# Designing a nanobody against a putative phage tail assembly chaperone

The target is a putative phage tail assembly chaperone from Victivallis, possibly one domain of it: MDNHKEITLIAGDKELKFNVGISEYNRYLDEMTMTDKVVPAENFLRRTLADKAQKPLLDELCNAGLTLELAGSVIQEFRPQVTITVKK

The starting design is a 120-residue nanobody (VHH): QVKLQQSGGGLVQPGGSLRLSCAASESIAGFLLVGWYRQAPGNQRELVATISSRGKIEYADSVKGRFTISRDNAKNTVYLQMNNLEPGDTAVYYCNLYIFKPYEGFQDYWGQGTQVTVSS

Computed backbone of the complex, before any changes:
């Protein structure tokens, strides 16, 4: 519960929310293959969708070819954005 | 813009060995998938071997036990060790890198191709 981050995307005039933790992220990474990148992304988005009532909207956007854009946007906000530098 | 530079191909007799290299111009530490494809004349490009970011390795059935994929993150290089080569392995071999880059999204990069010819 405390290891999840809520991520909100704006798609046109609609809002989608996703609850993402490290286990969902790692499962997505494990499901990717060189020949199958879209279905793992769809599964990731469906598993992390915060409001199940929005499933038809998510499906509409995925059917419109936006699956990887949506998954990429969620990952962009989920991944730690810590700049690591070496002090001299 | 990641560039992939391939090397290591050539002509070899059946039963011989070759090691293909694919050097990236940037770090591959953030990669999602790396792998090797091959394409023989008149055929579609086929998957040969892959490594995932979490270390899962898969091989095409036709090369299992003979080919080994590996990587060296310090050198930003992916390798394909090809042993016990057969005439059916003759093809152009391509390396492929699938990576997520912050603010650019998913990126799919291909090497220039390396000819491997197995002939007596």
């Amino acid at each position: 519960m405390d290891n999840h981050k809520e991520i909100t995307l704006i798609a046109g005039d609609k809002e989608l929310k996703f609850n993402v933790g490290i286990s969902e992220y790692n499962r997505y990474l494990d499901e990717m293959t060189m020949t199958d990148k879209v279905v793992p992304a769809e599964n990731f988005l469906r598993r992390t969708l915060a409001d199940k009532a929005q499933k038809p909207l998510l499906d509409e956007l995925c059917n419109a070819g936006l699956t990887l854009e949506l998954a990429g946007s969620v990952i962009q906000e989920f991944r730690p954005q810590v700049t690591i530098t070496v002090k001299k | 813009q990641v560039k992939l530079q391939q090397s290591g191909g050539g002509l070899v007799q059946p039963g011989g060995s070759l090691r293909l290299s694919c050097a990236a111009s940037e770090s591959i530490a953030g990669f999602l998938l790396v792998g090797w494809y091959r394409q023989a004349p008149g055929n579609q490009r086929e998957l040969v071997a892959t490594i995932s970011s979490r270390g899962k390795i898969e091989y095409a059935d036709s090369v299992k036990g003979r080919f080994t994929i590996s990587r060296d993150n310090a050198k930003n290089t992916v390798y394909l060790q090809m042993n016990n080569l057969e005439p059916g392995d003759t093809a152009v071999y391509y390396c492929n890198l699938y990576i997520f880059k912050p603010y650019e999204g998913f990126q799919d990069y291909w090497g220039q191709g390396t000819q491997v010819t197995v002939s007596s």

Structures and effects on binding alike are computed estimates, not measurements. Numbering is sequential along each chain and follows no antibody scheme.

The binder gathers L33, Y37, L47, T50 and N96 around target M34, a loop residue. In CDR3, F100 and F106 lie against a target helix bearing L68, G72, I75 and Q76. Binder R54 and D108 form salt bridges with target D30 and K37, respectively. Each trial modifies the baseline, the best design so far.

## 1. N96Q/F100M

In CDR3, N96 rests against target M34, while F100 covers target G72, I75, Q76 and R79. Variant N96Q/F100M, scored against the target, gives a predicted gain in affinity and becomes the baseline.

Q96 still meets target M34, and M100 keeps the helix contacts without packing against R79. Binder Y98 gains target M32, while binder Y37 loses target M34. Glutamine's reach or methionine's flexibility may improve the fit.

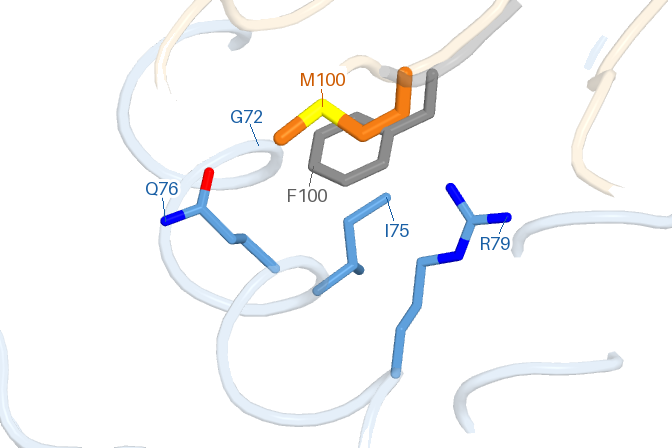
F100M beside target G72, I75, Q76 and R79, with the old side chain gray, the new one orange and target residues blue. Only one of the repeated predictions is pictured each time, with dashes for its possible hydrogen bonds; the description keeps to bonds found in a majority of the models.

## 2. V34M/Y103G

Binder V34, in CDR1, grazes target M34, and Y103, in CDR3, hydrogen-bonds through its backbone to target Q76. Note on V34M/Y103G: predicted binding goes up. Both swaps carry forward.

The new methionine's contact is just as slight, and G103 keeps the bond, which needs no side chain. These contacts do not explain the gain.

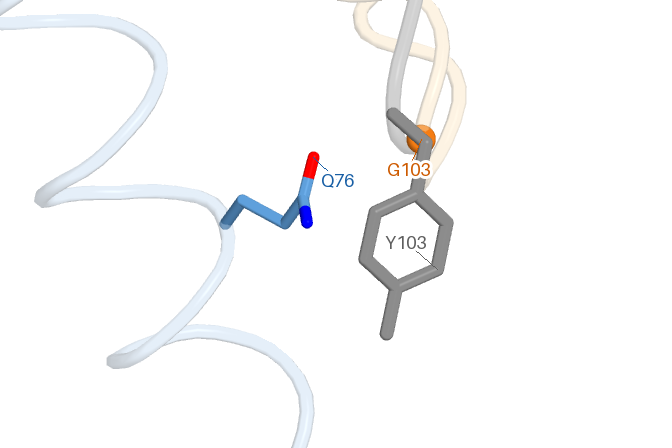
Y103G beside target Q76.

## 3. Q96L/M100S

Q96 touches target M34. M100 now lies against target G72 and Q76, with a backbone hydrogen bond to R79. If you make Q96L/M100S in this binder, predicted binding falls sharply.

No reliable bound arrangement emerges. Serine may offer the helix too little nonpolar surface, or the amide of Q96 may matter.

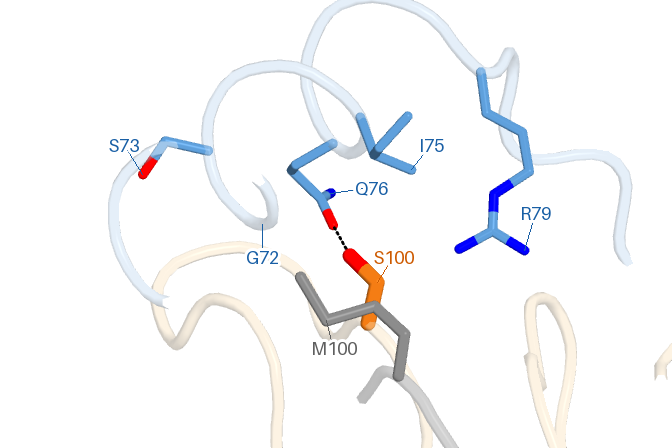
M100S beside target G72, I75, Q76 and R79.

## 4. G30K/L32I/D108N

In CDR1, G30 brushes target R79 and L32 rests on target M32. D108, in CDR3, only grazes target K37 in this baseline. Variant G30K/L32I/D108N shows a large computed loss in affinity.

I32 still meets target M32, but binder Y98 no longer does, and neither K30 nor N108 holds a consistent contact. Altered packing or a more positive charge near target R79 and K37 could be responsible.

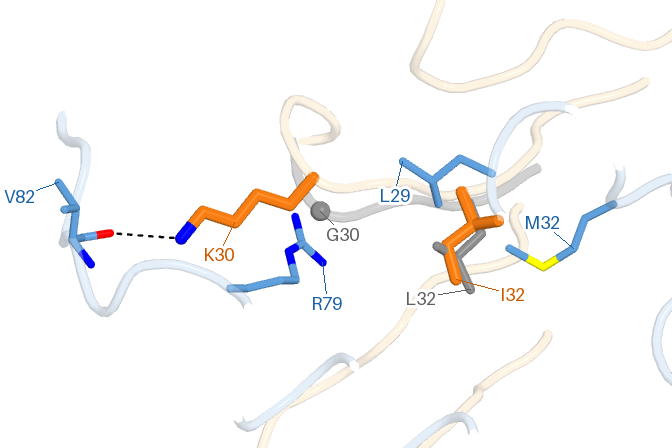
L32I and G30K near target L29, M32 and R79.

## 5. G35N/Y98F/M100A

G35, in CDR1, lightly touches target M34. Y98, in CDR3, meets target M32 and K37, and M100 contacts target G72, Q76 and R79. Note on G35N/Y98F/M100A: modelled binding drops steeply.

The variant cannot be placed with confidence. Alanine, like serine, may be too small at position 100, though crowding by N35 or loss of the tyrosine hydroxyl could also contribute.

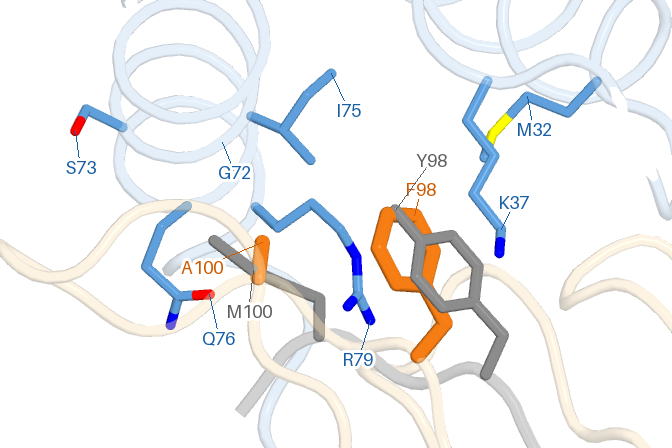
M100A and Y98F near target M32, K37, G72 and Q76.

## 6. T50Y/Y98W/M100Y

T50, in CDR2, touches target M34, Y98 meets target M32 and K37, and M100 lies on the helix. If you make T50Y/Y98W/M100Y, predicted binding stays about the same, and the baseline is kept.

Y50 reaches target T33 and M34, and W98 trades target M32 for L68. Y100 covers target G72, I75 and Q76, hydrogen-bonding to Q76 and the G72 backbone. Framework residues Y37 and L47 gain target M34 and T35, respectively. The site seems to accommodate these aromatics, but extra contacts need not improve a design.

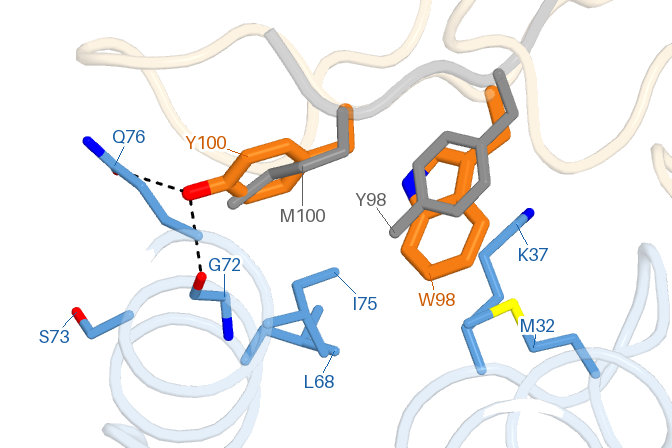
M100Y and Y98W near target K37, L68, G72 and Q76.

## 7. L33G/M100V/P102M

L33, in CDR1, lies across target M32, T33 and M34. In CDR3, M100 contacts target G72, Q76 and R79, and P102 skims Q76. Variant L33G/M100V/P102M brings a predicted gain in affinity and becomes the baseline.

G33 only grazes target M34, V100 sits on target I75 and Q76, and M102 brushes target Q76, E77 and Q81. Binder E58 gains a hydrogen bond to target T35, and target M34 exchanges binder L47 for Y98. Removing leucine may let the target loop settle differently, though no swap is tested alone.

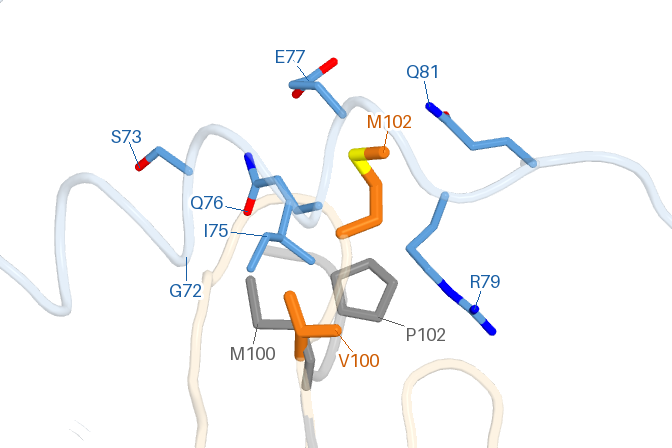
M100V and P102M near target I75, Q76, E77 and Q81.

## 8. G33D/S52T/F106A

G33 grazes target M34, and S52, in CDR2, skims target M32 and M34. F106 now fits against target Y28, L68, A71, G72 and I75. Note on G33D/S52T/F106A: predicted binding goes far down.

The model finds no dependable placement. Alanine probably leaves the hydrophobic patch under F106 uncovered, and aspartate may put a charge against nonpolar target M34.

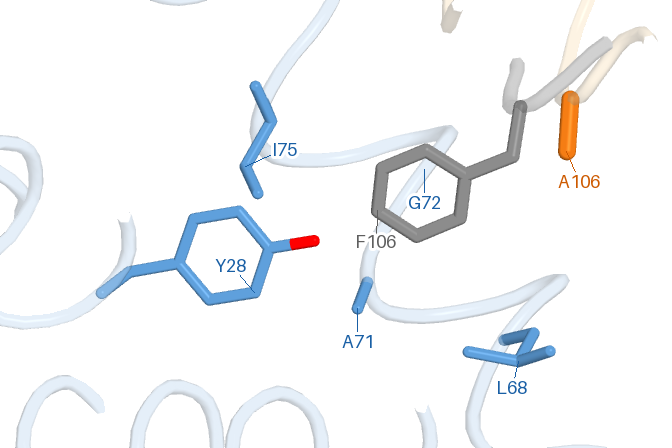
F106A, overlaid on the baseline's pose, with target Y28, L68, A71, G72 and I75.

## 9. G33P/E104H

G33 borders target M34, while the backbone of E104, in CDR3, hydrogen-bonds to target Q76. If you make G33P/E104H, binding is expected to weaken greatly.

The bound position is uncertain. Proline restricts the backbone and may distort CDR1. Histidine could in principle keep the backbone bond, but it removes a negative charge.

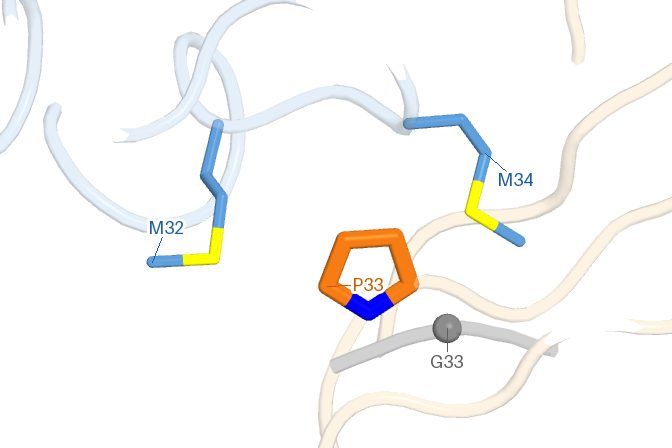
G33P beside target M32 and M34.

## 10. G30Y/L32V/F106W

G30 brushes target R79, L32 lightly touches target Y28, L29, M32 and M34, and F106 covers the hydrophobic patch. Variant G30Y/L32V/F106W gives a large predicted loss in affinity.

There is no trustworthy complex to inspect. Tryptophan may be too bulky where phenylalanine fits, but the CDR1 swaps could equally be the cause.

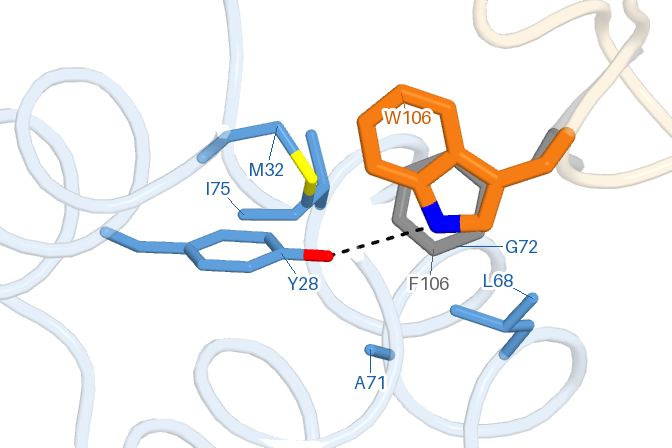
F106W among target Y28, L68, A71, G72 and I75.

## 11. R54Y/K101F

R54, in CDR2, forms a salt bridge with target D30, hydrogen-bonds to N26 and leans on L29. Binder K101, in CDR3, skims target Q76. Note on R54Y/K101F: computed binding falls a long way.

No convincing pose results. Tyrosine cannot replace arginine's charge pairing, which is a plausible cause, although K101F also removes a positive charge.

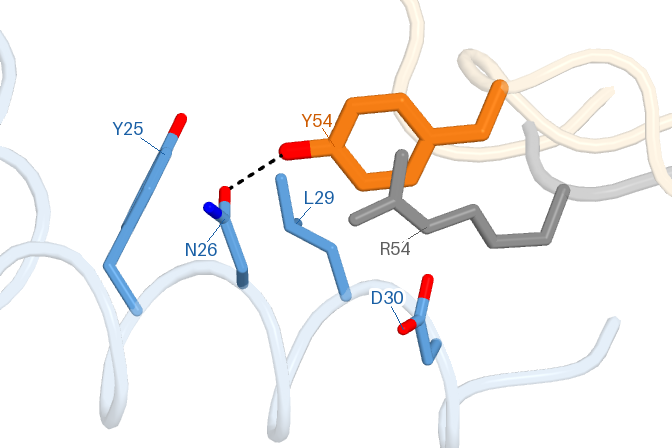
R54Y beside target N26, L29 and D30.

## 12. G30W/L32Y/M102S

The old residues make only glancing contacts: G30 with target R79, L32 with target Y28, L29, M32 and M34, and M102 with target Q76, E77 and Q81. If you make G30W/L32Y/M102S, predicted binding drops sharply.

The model cannot position this variant reliably. Light contact need not mean spare room, and the large rings may crowd CDR1.

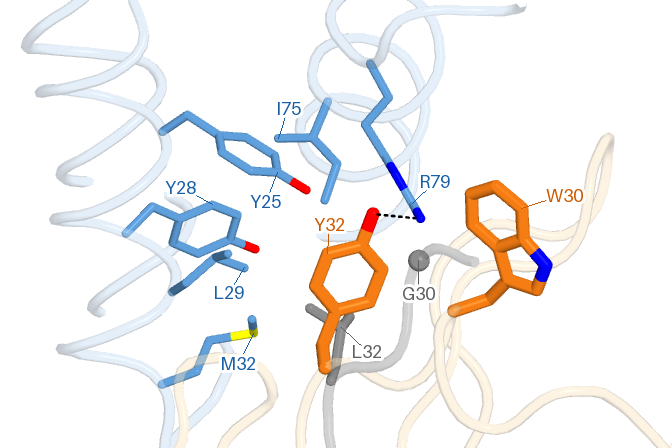
L32Y and G30W near target Y28, L29, M32 and R79.

## 13. S53E/G103L/F106Y

S53, in CDR2, grazes target L29, the G103 backbone bonds to target Q76, and F106 occupies the hydrophobic patch. Variant S53E/G103L/F106Y shows a large modelled loss in affinity.

Its placement is unresolved. Burying a hydroxyl in that patch may be costly, and E53 might repel target D30. Bulk at position 103 is a less clear explanation, since tyrosine fits there in the starting design.

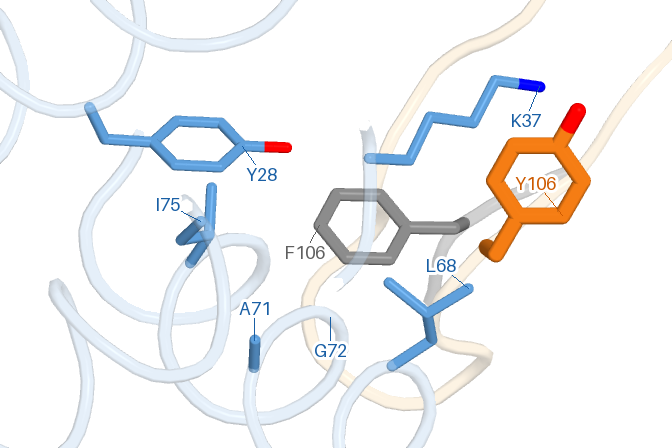
F106Y, overlaid on the baseline's pose, with target Y28, L68, A71 and I75.

## 14. G30S/G33N

These CDR1 glycines lightly touch target R79 and M34, respectively. Note on G30S/G33N: predicted binding goes down steeply.

No well-defined complex emerges, and such faint contacts explain little. The loop may benefit from glycine's backbone freedom, or polar asparagine may suit target M34 poorly.

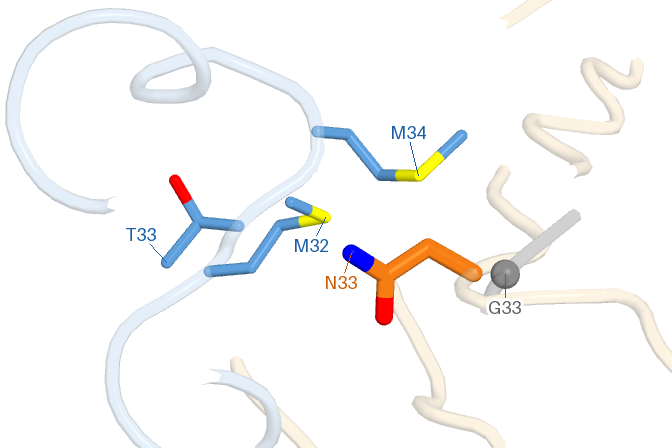
G33N beside target M32, T33 and M34.

## 15. G33L/F106N

G33 sits at the edge of target M34, and F106 covers the patch around target L68 and I75. If you make G33L/F106N, computed binding becomes much weaker.

The pose is again unreliable. Leucine occupies position 33 in earlier baselines, so suspicion falls more on replacing a nonpolar ring with a small amide, though leucine may no longer fit this baseline.

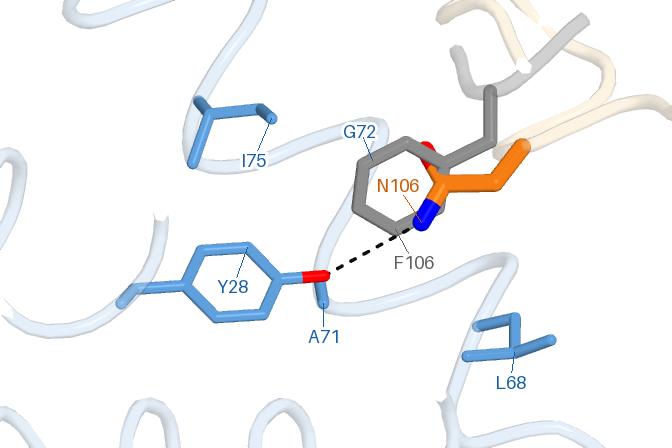
F106N among target Y28, L68, A71, G72 and I75.

## 16. G30Y/M102Y

G30 skims target R79, and M102 brushes target Q76, E77 and Q81. Variant G30Y/M102Y, scored against the target, gives a large predicted loss in affinity.

Y30 packs against target R79 and hydrogen-bonds to it and to the P80 backbone. Y102 rests on target Q76 and bonds to E77. However, binder E58 loses its hold on target T35. The new contacts may shift the binder away from that loop.

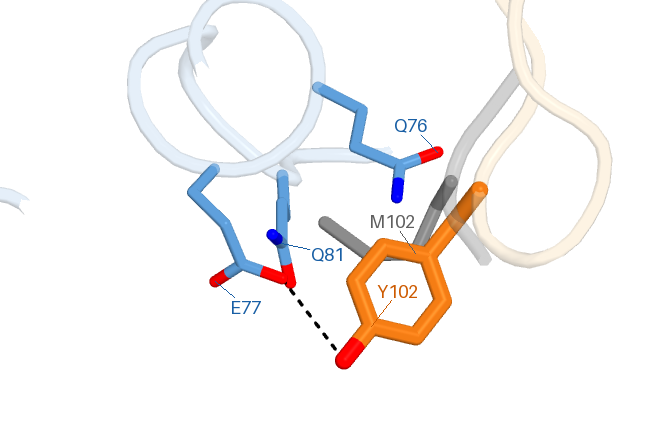
M102Y beside target Q76, E77 and Q81.

## 17. Q96R/G103Q/D108V

Q96 touches target M34, the G103 backbone bonds to target Q76, and D108 forms a salt bridge with target K37 in this baseline. Note on Q96R/G103Q/D108V: expected binding falls greatly.

The model settles on no clear arrangement. Valine cannot pair with target K37, and arginine may bring too much bulk and charge beside target M34.

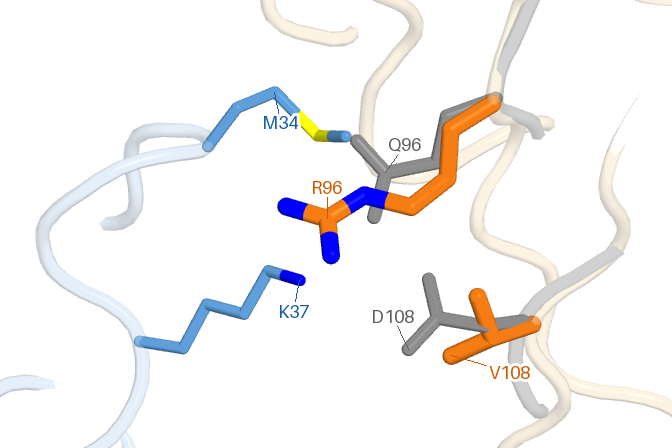
Q96R and D108V, overlaid on the baseline's pose, with target M34 and K37.

## 18. S53R/R54Y/K56I

In CDR2, S53 grazes target L29, R54 engages target N26, L29 and D30, and K56 hydrogen-bonds to the backbone of target D30. If you make S53R/R54Y/K56I, predicted binding goes far down.

No credible placement is found. Tyrosine cannot form the salt bridge, nor isoleucine the side-chain hydrogen bond, and arginine at position 53 apparently does not compensate.

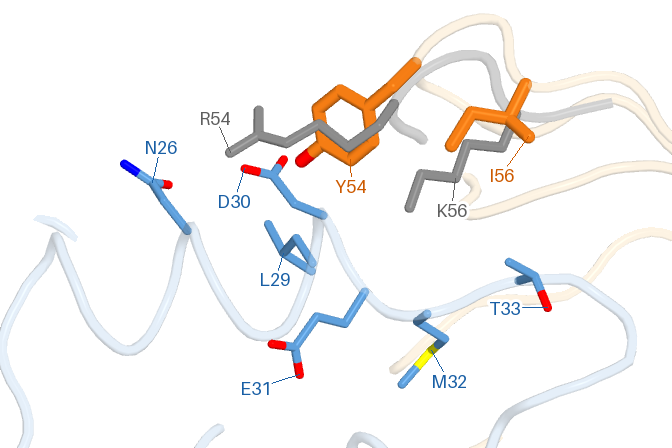
R54Y and K56I near target N26, L29 and D30.

## What this target wants from a binder

The best design comes from trial 7 and carries L33G/V34M/N96Q/F100V/P102M/Y103G. It is predicted to bind far better than the start, with moderate confidence in the modelled interface.

Final sequence: QVKLQQSGGGLVQPGGSLRLSCAASESIAGFLGMGWYRQAPGNQRELVATISSRGKIEYADSVKGRFTISRDNAKNTVYLQMNNLEPGDTAVYYCQLYIVKMGEGFQDYWGQGTQVTVSS

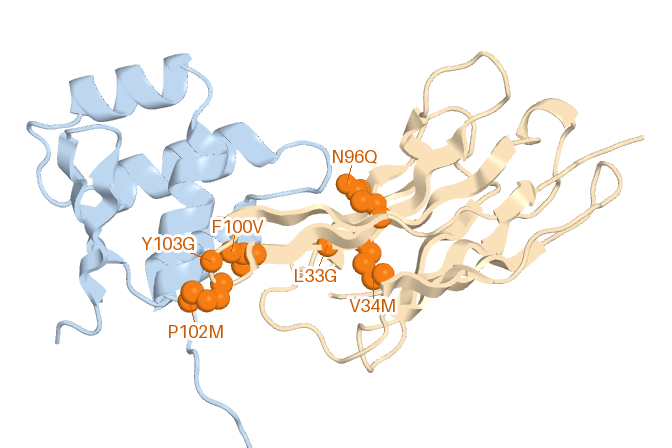
The final complex, with the target pale blue, the binder pale orange and side chains that differ from the start as orange spheres.

The predictions favor phenylalanine at binder position 106, against target Y28, L68, A71, G72 and I75. Position 100 appears to need a largely hydrophobic side chain bigger than alanine, such as valine. Binder residues 103 to 105 hold target Q76 through their backbone, so loop shape probably matters there.

Around target M34, the favored arrangement uses binder T50, Q96 and aromatic Y98 for packing, with glycine at position 33. Charged side chains complete the interface: binder R54 and K56 at target D30, binder E58 at target T33 and T35, and binder D108 at target K37.

The predictions disfavor variants that replace binder F106, remove the charge of R54 or D108, alter G30 or L32, or put aspartate, asparagine or proline at position 33. Every trial combines swaps, so each of these preferences remains an inference.